# Side-chain swaps in an antibody against Msed_1787

The target is the UPF0201 protein Msed_1787 from Metallosphaera sedula: MTRIVVTAEIRPSEDEDKVKVAVANFFSFKSSKVEEGKYRLFVAESDTLSSLSKFHRVLREERILDAARKYLRRGIEGDRLTFMIHKQAAYVGKITFVDSENESPLGPITYTVFHRDLEAVVDWLAPRTSRGRPLWDNPMPED

The starting binder is an antibody Fv: VH: QVQLVQSGAEVKKPGASVKVSCKAFGYIFDLHNIHWVRQAPGQGLEWVGWIYIFFGSTNYAQKFQGRVTMTRDTSISTAYMELSRLRSDDTAVYYCARSDGFHNKFGIWGQGTMVTVSS VL: DIQMTQSPSSVSASVGDRVTIACRASESIDDNLNWYQQRPGKAPQLLIYAASSLQSGVPSRFSGSGSGTDFTLTINSLQPEDFATYYCQQYYSNRRTFGGGTKLEIK

Predicted complex (target, then binder):
Amino acid sequence: MTRIVVTAEIRPSEDEDKVKVAVANFFSFKSSKVEEGKYRLFVAESDTLSSLSKFHRVLREERILDAARKYLRRGIEGDRLTFMIHKQAAYVGKITFVDSENESPLGPITYTVFHRDLEAVVDWLAPRTSRGRPLWDNPMPED
Amino acid sequence: QVQLVQSGAEVKKPGASVKVSCKAFGYIFDLHNIHWVRQAPGQGLEWVGWIYIFFGSTNYAQKFQGRVTMTRDTSISTAYMELSRLRSDDTAVYYCARSDGFHNKFGIWGQGTMVTVSS
Amino acid sequence: DIQMTQSPSSVSASVGDRVTIACRASESIDDNLNWYQQRPGKAPQLLIYAASSLQSGVPSRFSGSGSGTDFTLTINSLQPEDFATYYCQQYYSNRRTFGGGTKLEIK
């Protein structure tokens, strides 16, 4: 059973549609909503790993698999994986991992992935590399 | 605002059970996990266990295996910890804490629930 | 389980002092260490995560360092509100463990 939730704040100075584009650039969500809070929060959801296919592809195009693997593994807590990327970079189609919320001035895009085998998910997304190329092509795990 | 609000203080006799609640506000409850940490009077912090809110599965410290049960009700954004067969050395303040998945840090804590076990 | 040993168990200091608190893990935990401050009668509050990263809103007089088994929390120019108990906590293992605490008292 897979659940993926991607969130991004919509700050008062930001265009809501641009925030949605930033999320959609790497995540093929099934449904979305805007929740109220200190800032409005765009919440996009999916129940399949295939919703991360764009994310998977861009990690390879940018040749950042080693860095990605480091961030992804740090974010595992049992059956939950959490990581953040820079929101403004995502709008222009670039994955830039951030280590704290402060590194993205208007808030980050936060990914939360629930899966029974997150080691396999990480090995699929960001396998170990040699000279920037994956040592092997791990398959996408089952949902 | 993001917060965890716990149930009130309890006084119990040895051999009884106690169930402490932890209600979450201001965030999407089932995106985060809840840990329980206790502190006996004048003592340090002791991790009791965690519950995966989405899946409902649990992981307990070995000393509490068989005596602790952690549950949740996502419809009311509430986590629970039940400790059975109480003894005097279970007297402590019991905290719930949300783990923020990035770096697995306890950034949000409940106010604590004093559980006193005395005859 | 991974055991966390803090030293000293208590320290007396004056406002303006520099204080250093040590935490040692029984095995390598990389940088998977958090520091918490607990004021009397209050819940703990996160200060430092990932050994050296300052939590949002925490004053810059707090700093953390170390990796592997040996870690340090440093408070530069101690303030009255810093008199509290400090705990390290590893998250390398699913079974979290805390250090025994270091009580910082006003001299």
């Amino acid at each position: 059973m897979t659940r993926i939730v991607v969130t991004a704040e919509i700050r008062p100075s930001e265009d809501e549609d641009k925030v949605k584009v930033a999320v959609a650039n790497f995540f093929s969500f099934k449904s979305s909503k805007v929740e109220e809070g200190k800032y409005r929060l765009f919440v996009a959801e999916s129940d399949t790993l295939s919703s991360l296919s764009k994310f998977h592809r861009v990690l390879r195009e940018e040749r950042i698999l080693d860095a990605a693997r480091k961030y992804l593994r740090r974010g595992i807590e049992g059956d939950r994986l959490t990581f953040m990327i820079h929101k403004q970079a995502a709008y222009v189609g670039k994955i830039t991992f951030v280590d704290s919320e402060n590194e993205s001035p208007l808030g980050p895009i936060t990914y939360t992935v629930f899966h029974r085998d997150l080691e396999a998910v990480v090995d699929w997304l960001a396998p170990r590399t040699s000279r920037g190329r994956p040592l092997w092509d791990n398959p996408m795990p089952e949902d | 605002q993001v917060q965890l609000v716990q149930s009130g203080a309890e006084v119990k006799k040895p051999g009884a059970s106690v169930k402490v609640s932890c209600k979450a506000f201001g965030y999407i409850f089932d995106l985060h996990n809840i840990h329980w940490v206790r502190q006996a009077p004048g003592q340090g912090l002791e991790w009791v266990g965690w519950i995966y809110i989405f899946f409902g599965s649990t992981n307990y410290a070995q000393k509490f295996q068989g005596r602790v049960t952690m549950t949740r009700d996502t419809s009311i954004s509430t986590a629970y910890m039940e400790l059975s067969r109480l003894r005097s050395d279970d007297t402590a303040v019991y905290y719930c804490a949300r783990s923020d998945g990035f770096h697995n840090k306890f950034g949000i804590w409940g106010q604590g629930t004093m559980v006193t076990v005395s005859s | 389980d991974i055991q966390m040993t803090q030293s000293p168990s208590s320290v007396s200091a004056s406002v303006g002092d520099r204080v250093t608190i040590a935490c040692r893990a029984s095995e390598s935990i990389d940088d998977n260490l958090n520091w918490y401050q607990q004021r009397p009668g209050k819940a703990p509050q996160l200060l430092i995560y990932a050994a050296s990263s300052l939590q949002s809103g925490v004053p810059s007089r707090f700093s953390g360092s170390g990796s592997g088994t040996d870690f340090t929390l440093t408070i530069n120019s101690l303030q009255p509100e810093d008199f509290a108990t400090y705990y390290c906590q590893q998250y390398y293992s699913n079974r979290r463990t805390f250090g025994g605490g270091t009580k910082l008292e006003i001299k």

The site spans a target helix carrying R74 and G75, the loop from I76 to D79, neighbouring strands bearing R3, V5, R80, T82, M84, T112 and F114, and another loop containing D99. Numbering is sequential along each chain and follows no antibody scheme.

All structures and binding effects here are predicted rather than measured. Each design is made from, and compared with, the incumbent, the best design so far.

## Contacts around target V43, M84 and E77

Design 1. What happens when heavy-chain W50K and F102R are made together?

Result: Predicted binding is essentially unchanged. Heavy-chain position 50 trades packing against target E77 and G78 for a salt bridge to E77. Heavy-chain position 102 keeps its contact with target M84, adds T82 and now forms a salt bridge with D99, but lies near the like charge of R74. Heavy-chain N33 and H35 lose their hydrogen bonds to target E77, so gains and losses may cancel.

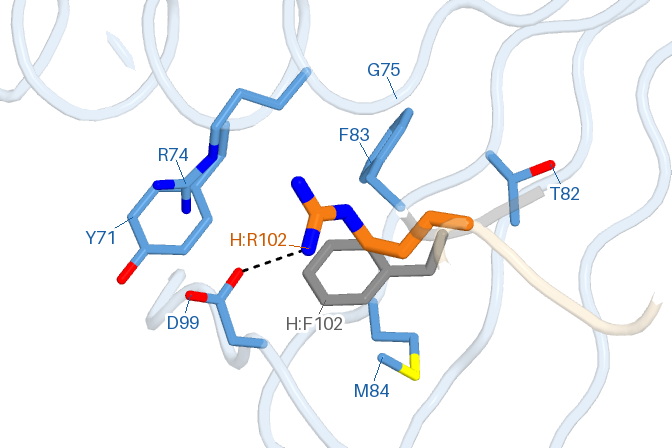
Heavy-chain F102R near target R74, T82, M84 and D99, with the old side chain gray, the new one orange and target residues blue. These views use one predicted model apiece and draw its polar contacts as dashes; the discussion ignores those that don't recur across predictions.

Design 2. How does heavy-chain I28Y, in CDR-H1, affect the complex?

Result: Predicted binding is greatly reduced. The isoleucine rests against target E35 and V43, whereas the tyrosine variant cannot be placed reliably on the target. The ring may be too bulky for this spot.

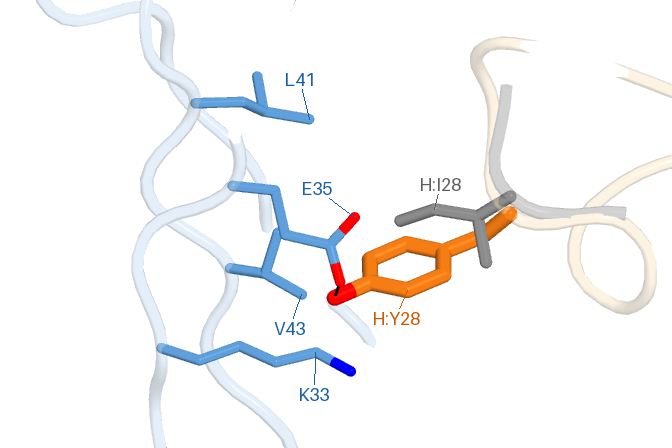
Heavy-chain I28Y beside target E35, L41 and V43.

Design 3. What does heavy-chain F102K, in CDR-H3, do alone?

Result: It sharply reduces predicted binding. Phenylalanine lies against target M84 and D99, and lysine yields no dependable model of the complex. Lysine may suit this partly nonpolar patch poorly, but charge alone is an incomplete explanation, since arginine is tolerated alongside heavy-chain W50K.

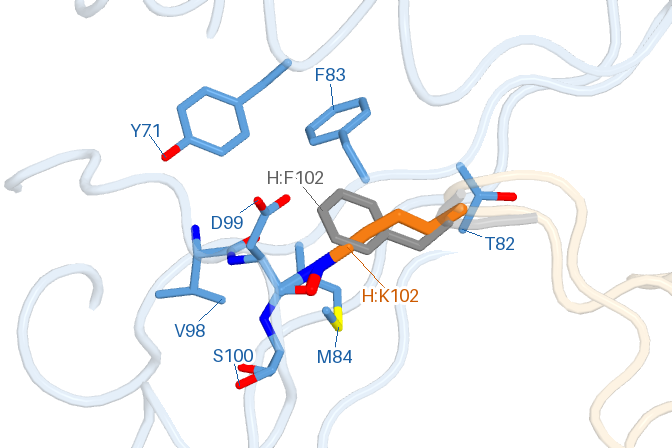
Heavy-chain F102K among target T82, F83, M84 and D99.

## The surface around target R74

Design 4. What follows from heavy-chain N104R, also in CDR-H3?

Result: Predicted binding stays about the same. Asparagine hydrogen-bonds to the target I76 backbone and touches E77. Arginine keeps both contacts, adding a bond to the target R74 backbone and a salt bridge to E77. Losses elsewhere may offset these: heavy-chain L31 leaves target T112 and F114, and heavy-chain H35 loses its bond to target E77.

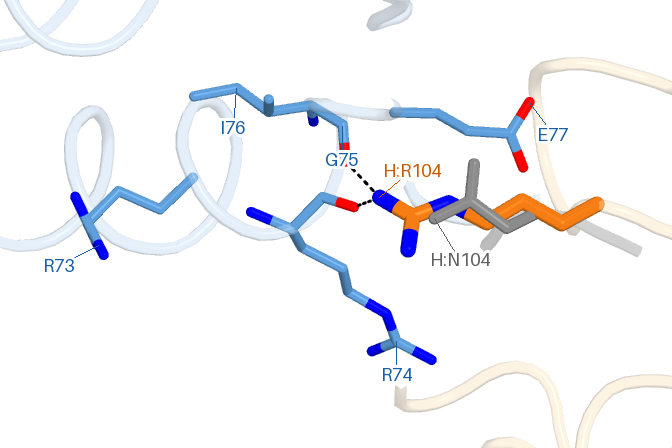
Heavy-chain N104R alongside target R74, I76 and E77.

Design 5. How does light-chain D31W, in CDR-L1, fare?

Result: The swap leaves predicted binding roughly unchanged. Aspartate forms a salt bridge with target R74, which tryptophan only grazes, while heavy-chain F102 shifts from target D99 toward T82 and F83. The bridge appears dispensable in this setting.

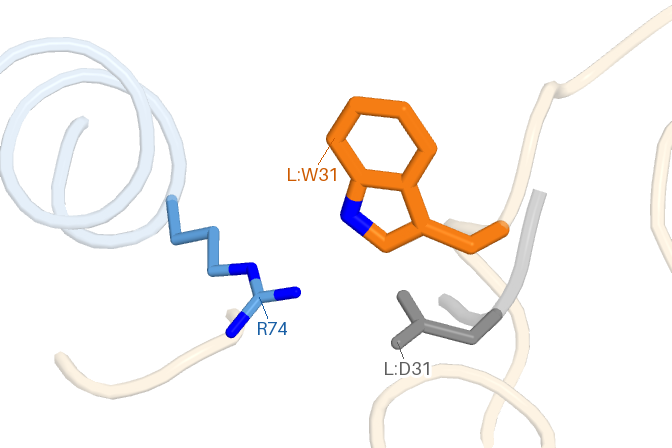
Light-chain D31W next to target R74.

Design 6. What is the effect of heavy-chain N104H?

Result: Predicted binding is improved, and this design becomes the incumbent. Histidine retains asparagine's contacts with target I76 and E77, adds a hydrogen bond to the R74 backbone and settles against G75. Heavy-chain H103 also gains a bond to the target D99 backbone. A compact polar ring plausibly fits the exposed backbone around a glycine without the disruption seen with arginine.

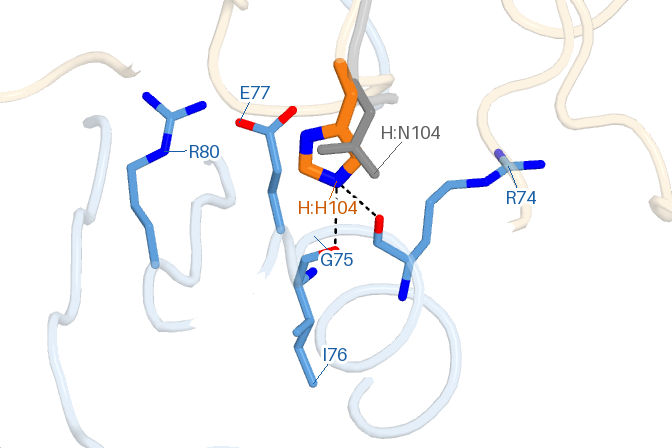
Heavy-chain N104H beside target R74, G75, I76 and E77.

Design 7. With heavy-chain H104 in place, what does heavy-chain F102K do?

Result: Again, predicted binding is greatly reduced. Replacing the ring that contacts target M84 and D99 leaves no trustworthy bound arrangement, so the nearby histidine does not appear to compensate.

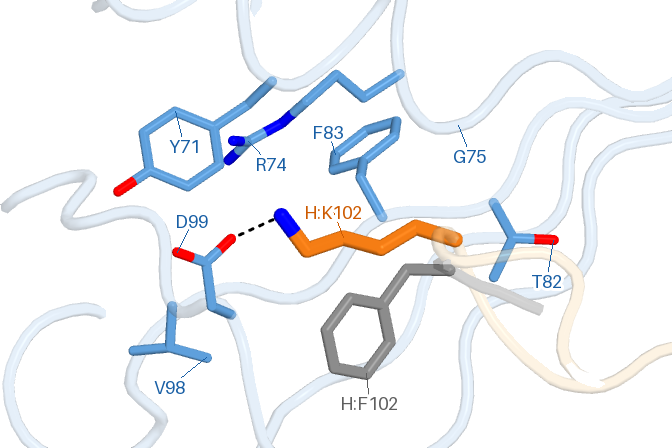
Heavy-chain F102K near target R74, T82 and D99.

Design 8. What comes of pairing heavy-chain H104N with light-chain D31N?

Result: The pair reduces predicted binding. Heavy-chain position 104 gives up target G75 and the bond to the R74 backbone, and light-chain position 31 loses its salt bridge to target R74. Heavy-chain Y52 also leaves target G78 and D79. Design 6 suggests that removing histidine contributes, but the light-chain swap's share is unknown.

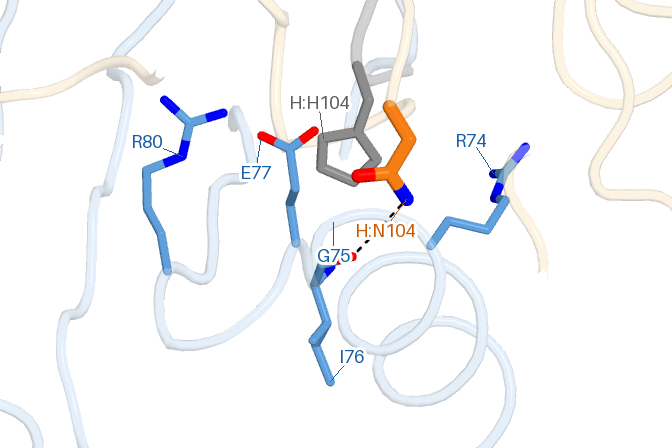
Heavy-chain H104N alongside target R74, G75, I76 and E77.

Design 9. How does heavy-chain F102P with light-chain N32E compare?

Result: Predicted binding is improved, and both swaps carry forward. Proline sits against target T82 and M84, where phenylalanine meets M84 and D99. Heavy-chain H103 gains a hydrogen bond to target D99, and heavy-chain H104 gains packing against target I76. Light-chain position 32 goes from grazing target R74 to having no consistent contact. Proline may shape CDR-H3 favorably, though neither swap is tested alone.

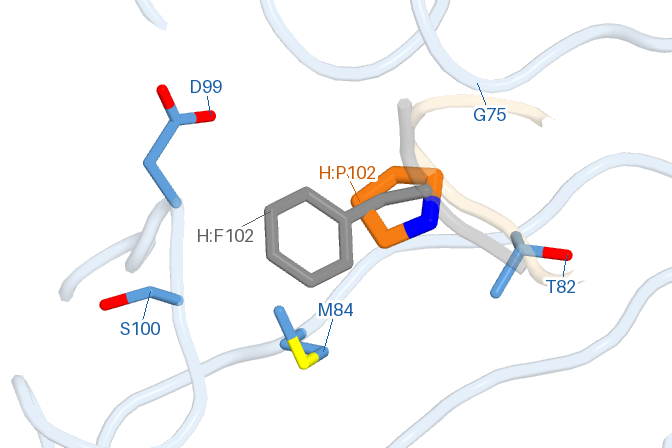
Heavy-chain F102P near target T82, M84 and D99.

## Target R80 and the light-chain rim

Design 10. What does heavy-chain H32F, in CDR-H1, change?

Result: It improves predicted binding and joins the incumbent. Both rings only brush target R80, so the contacts do not explain the gain.

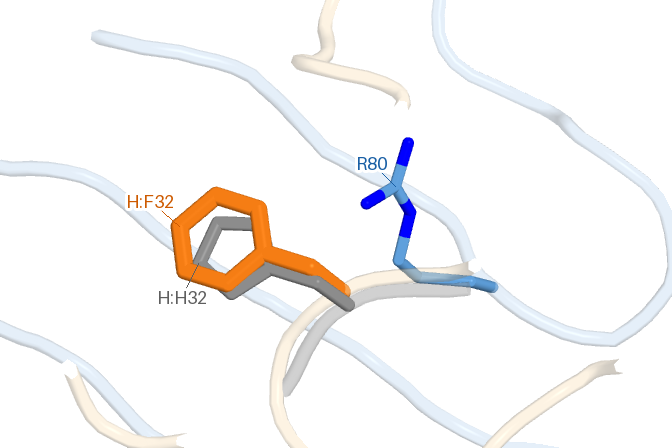
Heavy-chain H32F next to target R80.

Design 11. What happens with light-chain E32D and S56L together?

Result: Predicted binding is effectively unchanged. Before and after, light-chain position 32 skims target R74 and light-chain position 56 skims target N102. Such marginal contacts probably leave room for different side chains.

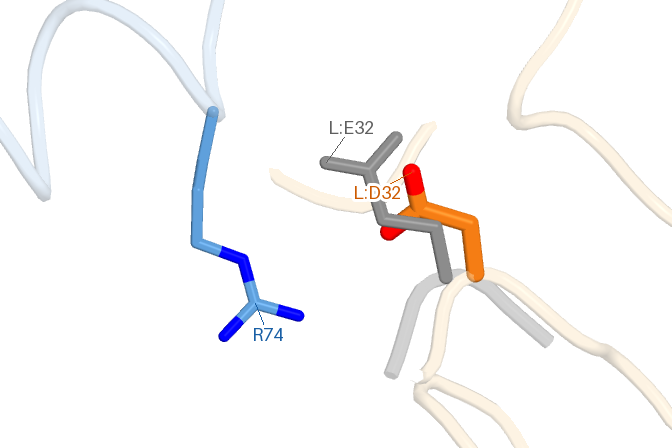
Light-chain E32D beside target R74.

Design 12. How does light-chain Q55H, in CDR-L2, fare?

Result: There is no clear change in predicted binding. Neither side chain holds a lasting contact with the target. Elsewhere, light-chain D30 gains a salt bridge to target R74 and the heavy-chain D30 backbone bonds to target R3, while heavy-chain H103 loses its bond to the target D99 backbone.

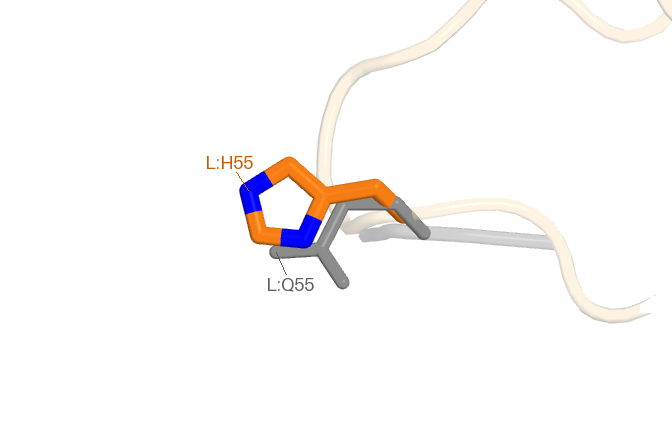
Light-chain Q55H, with no target residue close enough to draw.

## CDR-H1, CDR-H3 and neighbouring CDR-L2

Design 13. What follows from combining heavy-chain L31I and H104N?

Result: Predicted binding is reduced. Isoleucine covers target V5, T112 and F114 just as leucine does. Asparagine keeps only the contact with target E77, losing G75 and the backbone bonds to R74 and I76. The salt bridge from light-chain D31 to target R74 also disappears. This fits the earlier preference for histidine, although a cost from isoleucine cannot be excluded.

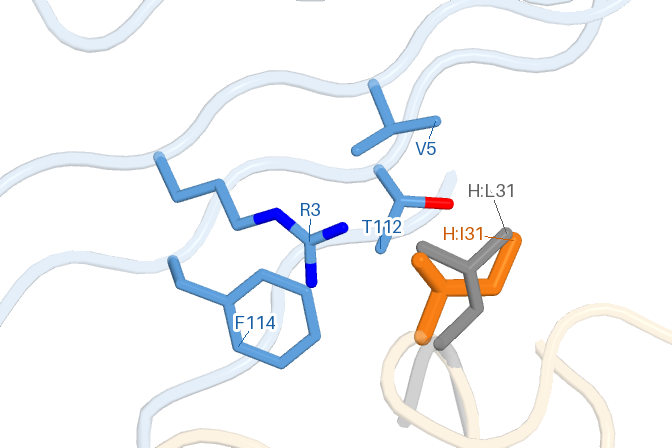
Heavy-chain L31I among target R3, V5, T112 and F114.

Design 14. What do heavy-chain D100Q and H104Y do together?

Result: They greatly reduce predicted binding. In the incumbent, the aspartate only brushes target R80, while the histidine fits along target R74 to E77. The variant has no reliable placement. Tyrosine may be too large, or aspartate may support the loop's shape, and this pair cannot separate the two.

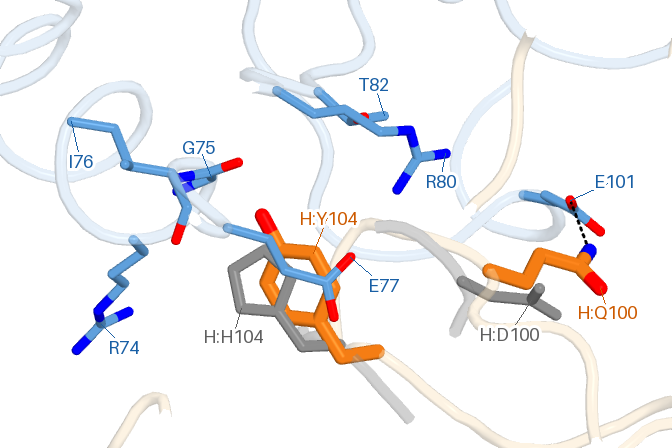
Heavy-chain H104Y and D100Q near target R74, G75, I76, E77 and R80.

Design 15. What is the effect of light-chain S53N, in CDR-L2?

Result: Predicted binding remains about level. Neither residue consistently reaches the target. A new salt bridge from light-chain E32 to target R74 may balance a lost hydrogen bond from heavy-chain H103 to target D99.

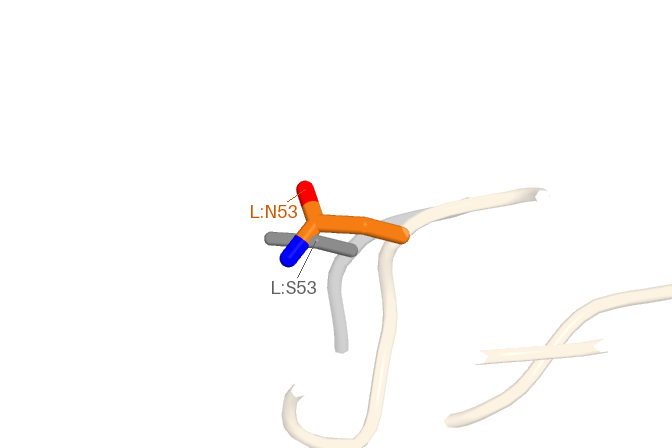
Light-chain S53N, with no target residue near enough to show.

Design 16. How does heavy-chain F32D compare with the incumbent?

Result: Predicted binding is reduced. Aspartate forms a salt bridge with target R80, which phenylalanine hardly touches, and heavy-chain H104 gains a hydrogen bond to the same arginine. These added contacts do not explain the decline. With phenylalanine also ahead of histidine, one inference is that a nonpolar ring helps support CDR-H1.

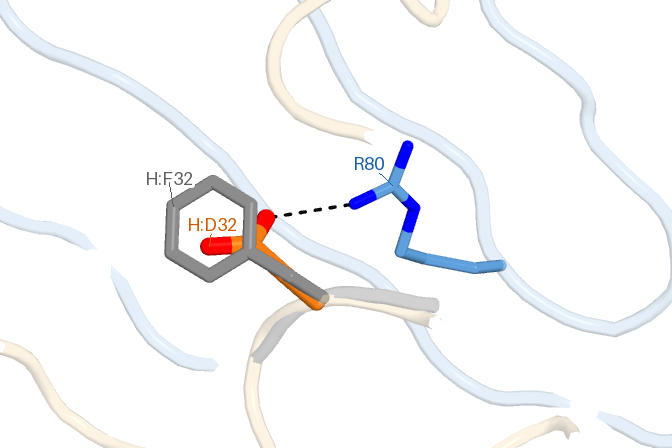
Heavy-chain F32D beside target R80.

Design 17. What does light-chain S56Q do?

Result: It leaves predicted binding essentially unchanged. Serine skims target N102, and glutamine skims both E101 and N102, suggesting a permissive rim position. Heavy-chain L31 loses its contact with target T112 at no evident cost.

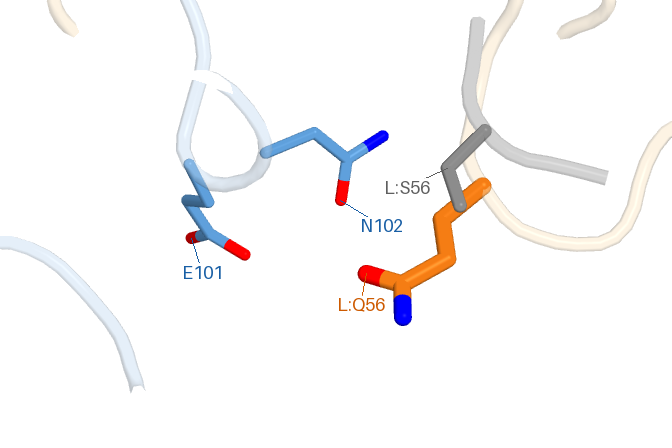
Light-chain S56Q near target E101 and N102.

Design 18. What happens with heavy-chain H103Y, in CDR-H3?

Result: The swap reduces predicted binding. Histidine hydrogen-bonds to both the backbone and side chain of target D99. Tyrosine bonds to and rests against target R74 and D99, but lacks the backbone bond. Light-chain D31 loses its bridge to target R74, and heavy-chain F55 leaves target H115 and R116. The larger ring may shift the wider interface.

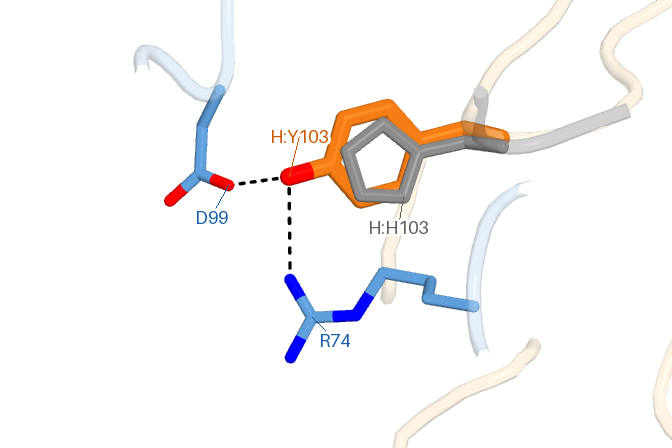
Heavy-chain H103Y beside target R74 and D99.

## The interface as a whole

Design 10 is the best overall, with predicted binding greatly improved over the start. It carries heavy-chain H32F, F102P and N104H, plus light-chain N32E.

Its sequence is: VH: QVQLVQSGAEVKKPGASVKVSCKAFGYIFDLFNIHWVRQAPGQGLEWVGWIYIFFGSTNYAQKFQGRVTMTRDTSISTAYMELSRLRSDDTAVYYCARSDGPHHKFGIWGQGTMVTVSS VL: DIQMTQSPSSVSASVGDRVTIACRASESIDDELNWYQQRPGKAPQLLIYAASSLQSGVPSRFSGSGSGTDFTLTINSLQPEDFATYYCQQYYSNRRTFGGGTKLEIK

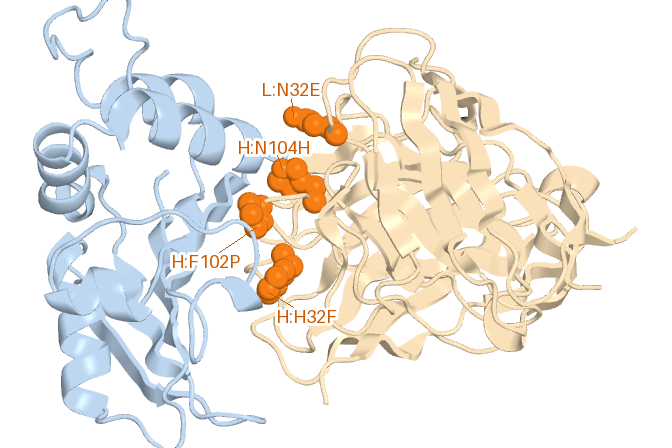
The final complex, with the target pale blue, the binder pale orange and side chains that differ from the start as orange spheres.

In CDR-H3, the predictions favor histidine at heavy-chain 104 to bond with the backbone of target R74 and I76, and histidine at heavy-chain 103 to engage target D99. Proline at heavy-chain 102, against target T82 and M84, is favored in combination with light-chain E32. In CDR-H1, they favor phenylalanine at heavy-chain 32 and isoleucine over tyrosine at heavy-chain 28.

The modelled interface also rests on retained contacts, most of them not tested individually. Heavy-chain L31, F54 and F55 provide nonpolar cover around target F114, and the rings of heavy-chain W50 and Y52 lie over target G78. Heavy-chain N33, H35 and S99 and light-chain R96 supply polar partners for target E77, while heavy-chain D30 and light-chain D31 pair with target R3 and R74, respectively.

The light-chain swaps tried at 53, 55 and 56 make little predicted difference. On the heavy chain, the predictions argue against lysine at 102, aspartate at 32, tyrosine at 28 or 103, a return to asparagine at 104, and D100Q combined with H104Y. Overall, they favor a close fit to the target's backbone and nonpolar patches over additional salt bridges.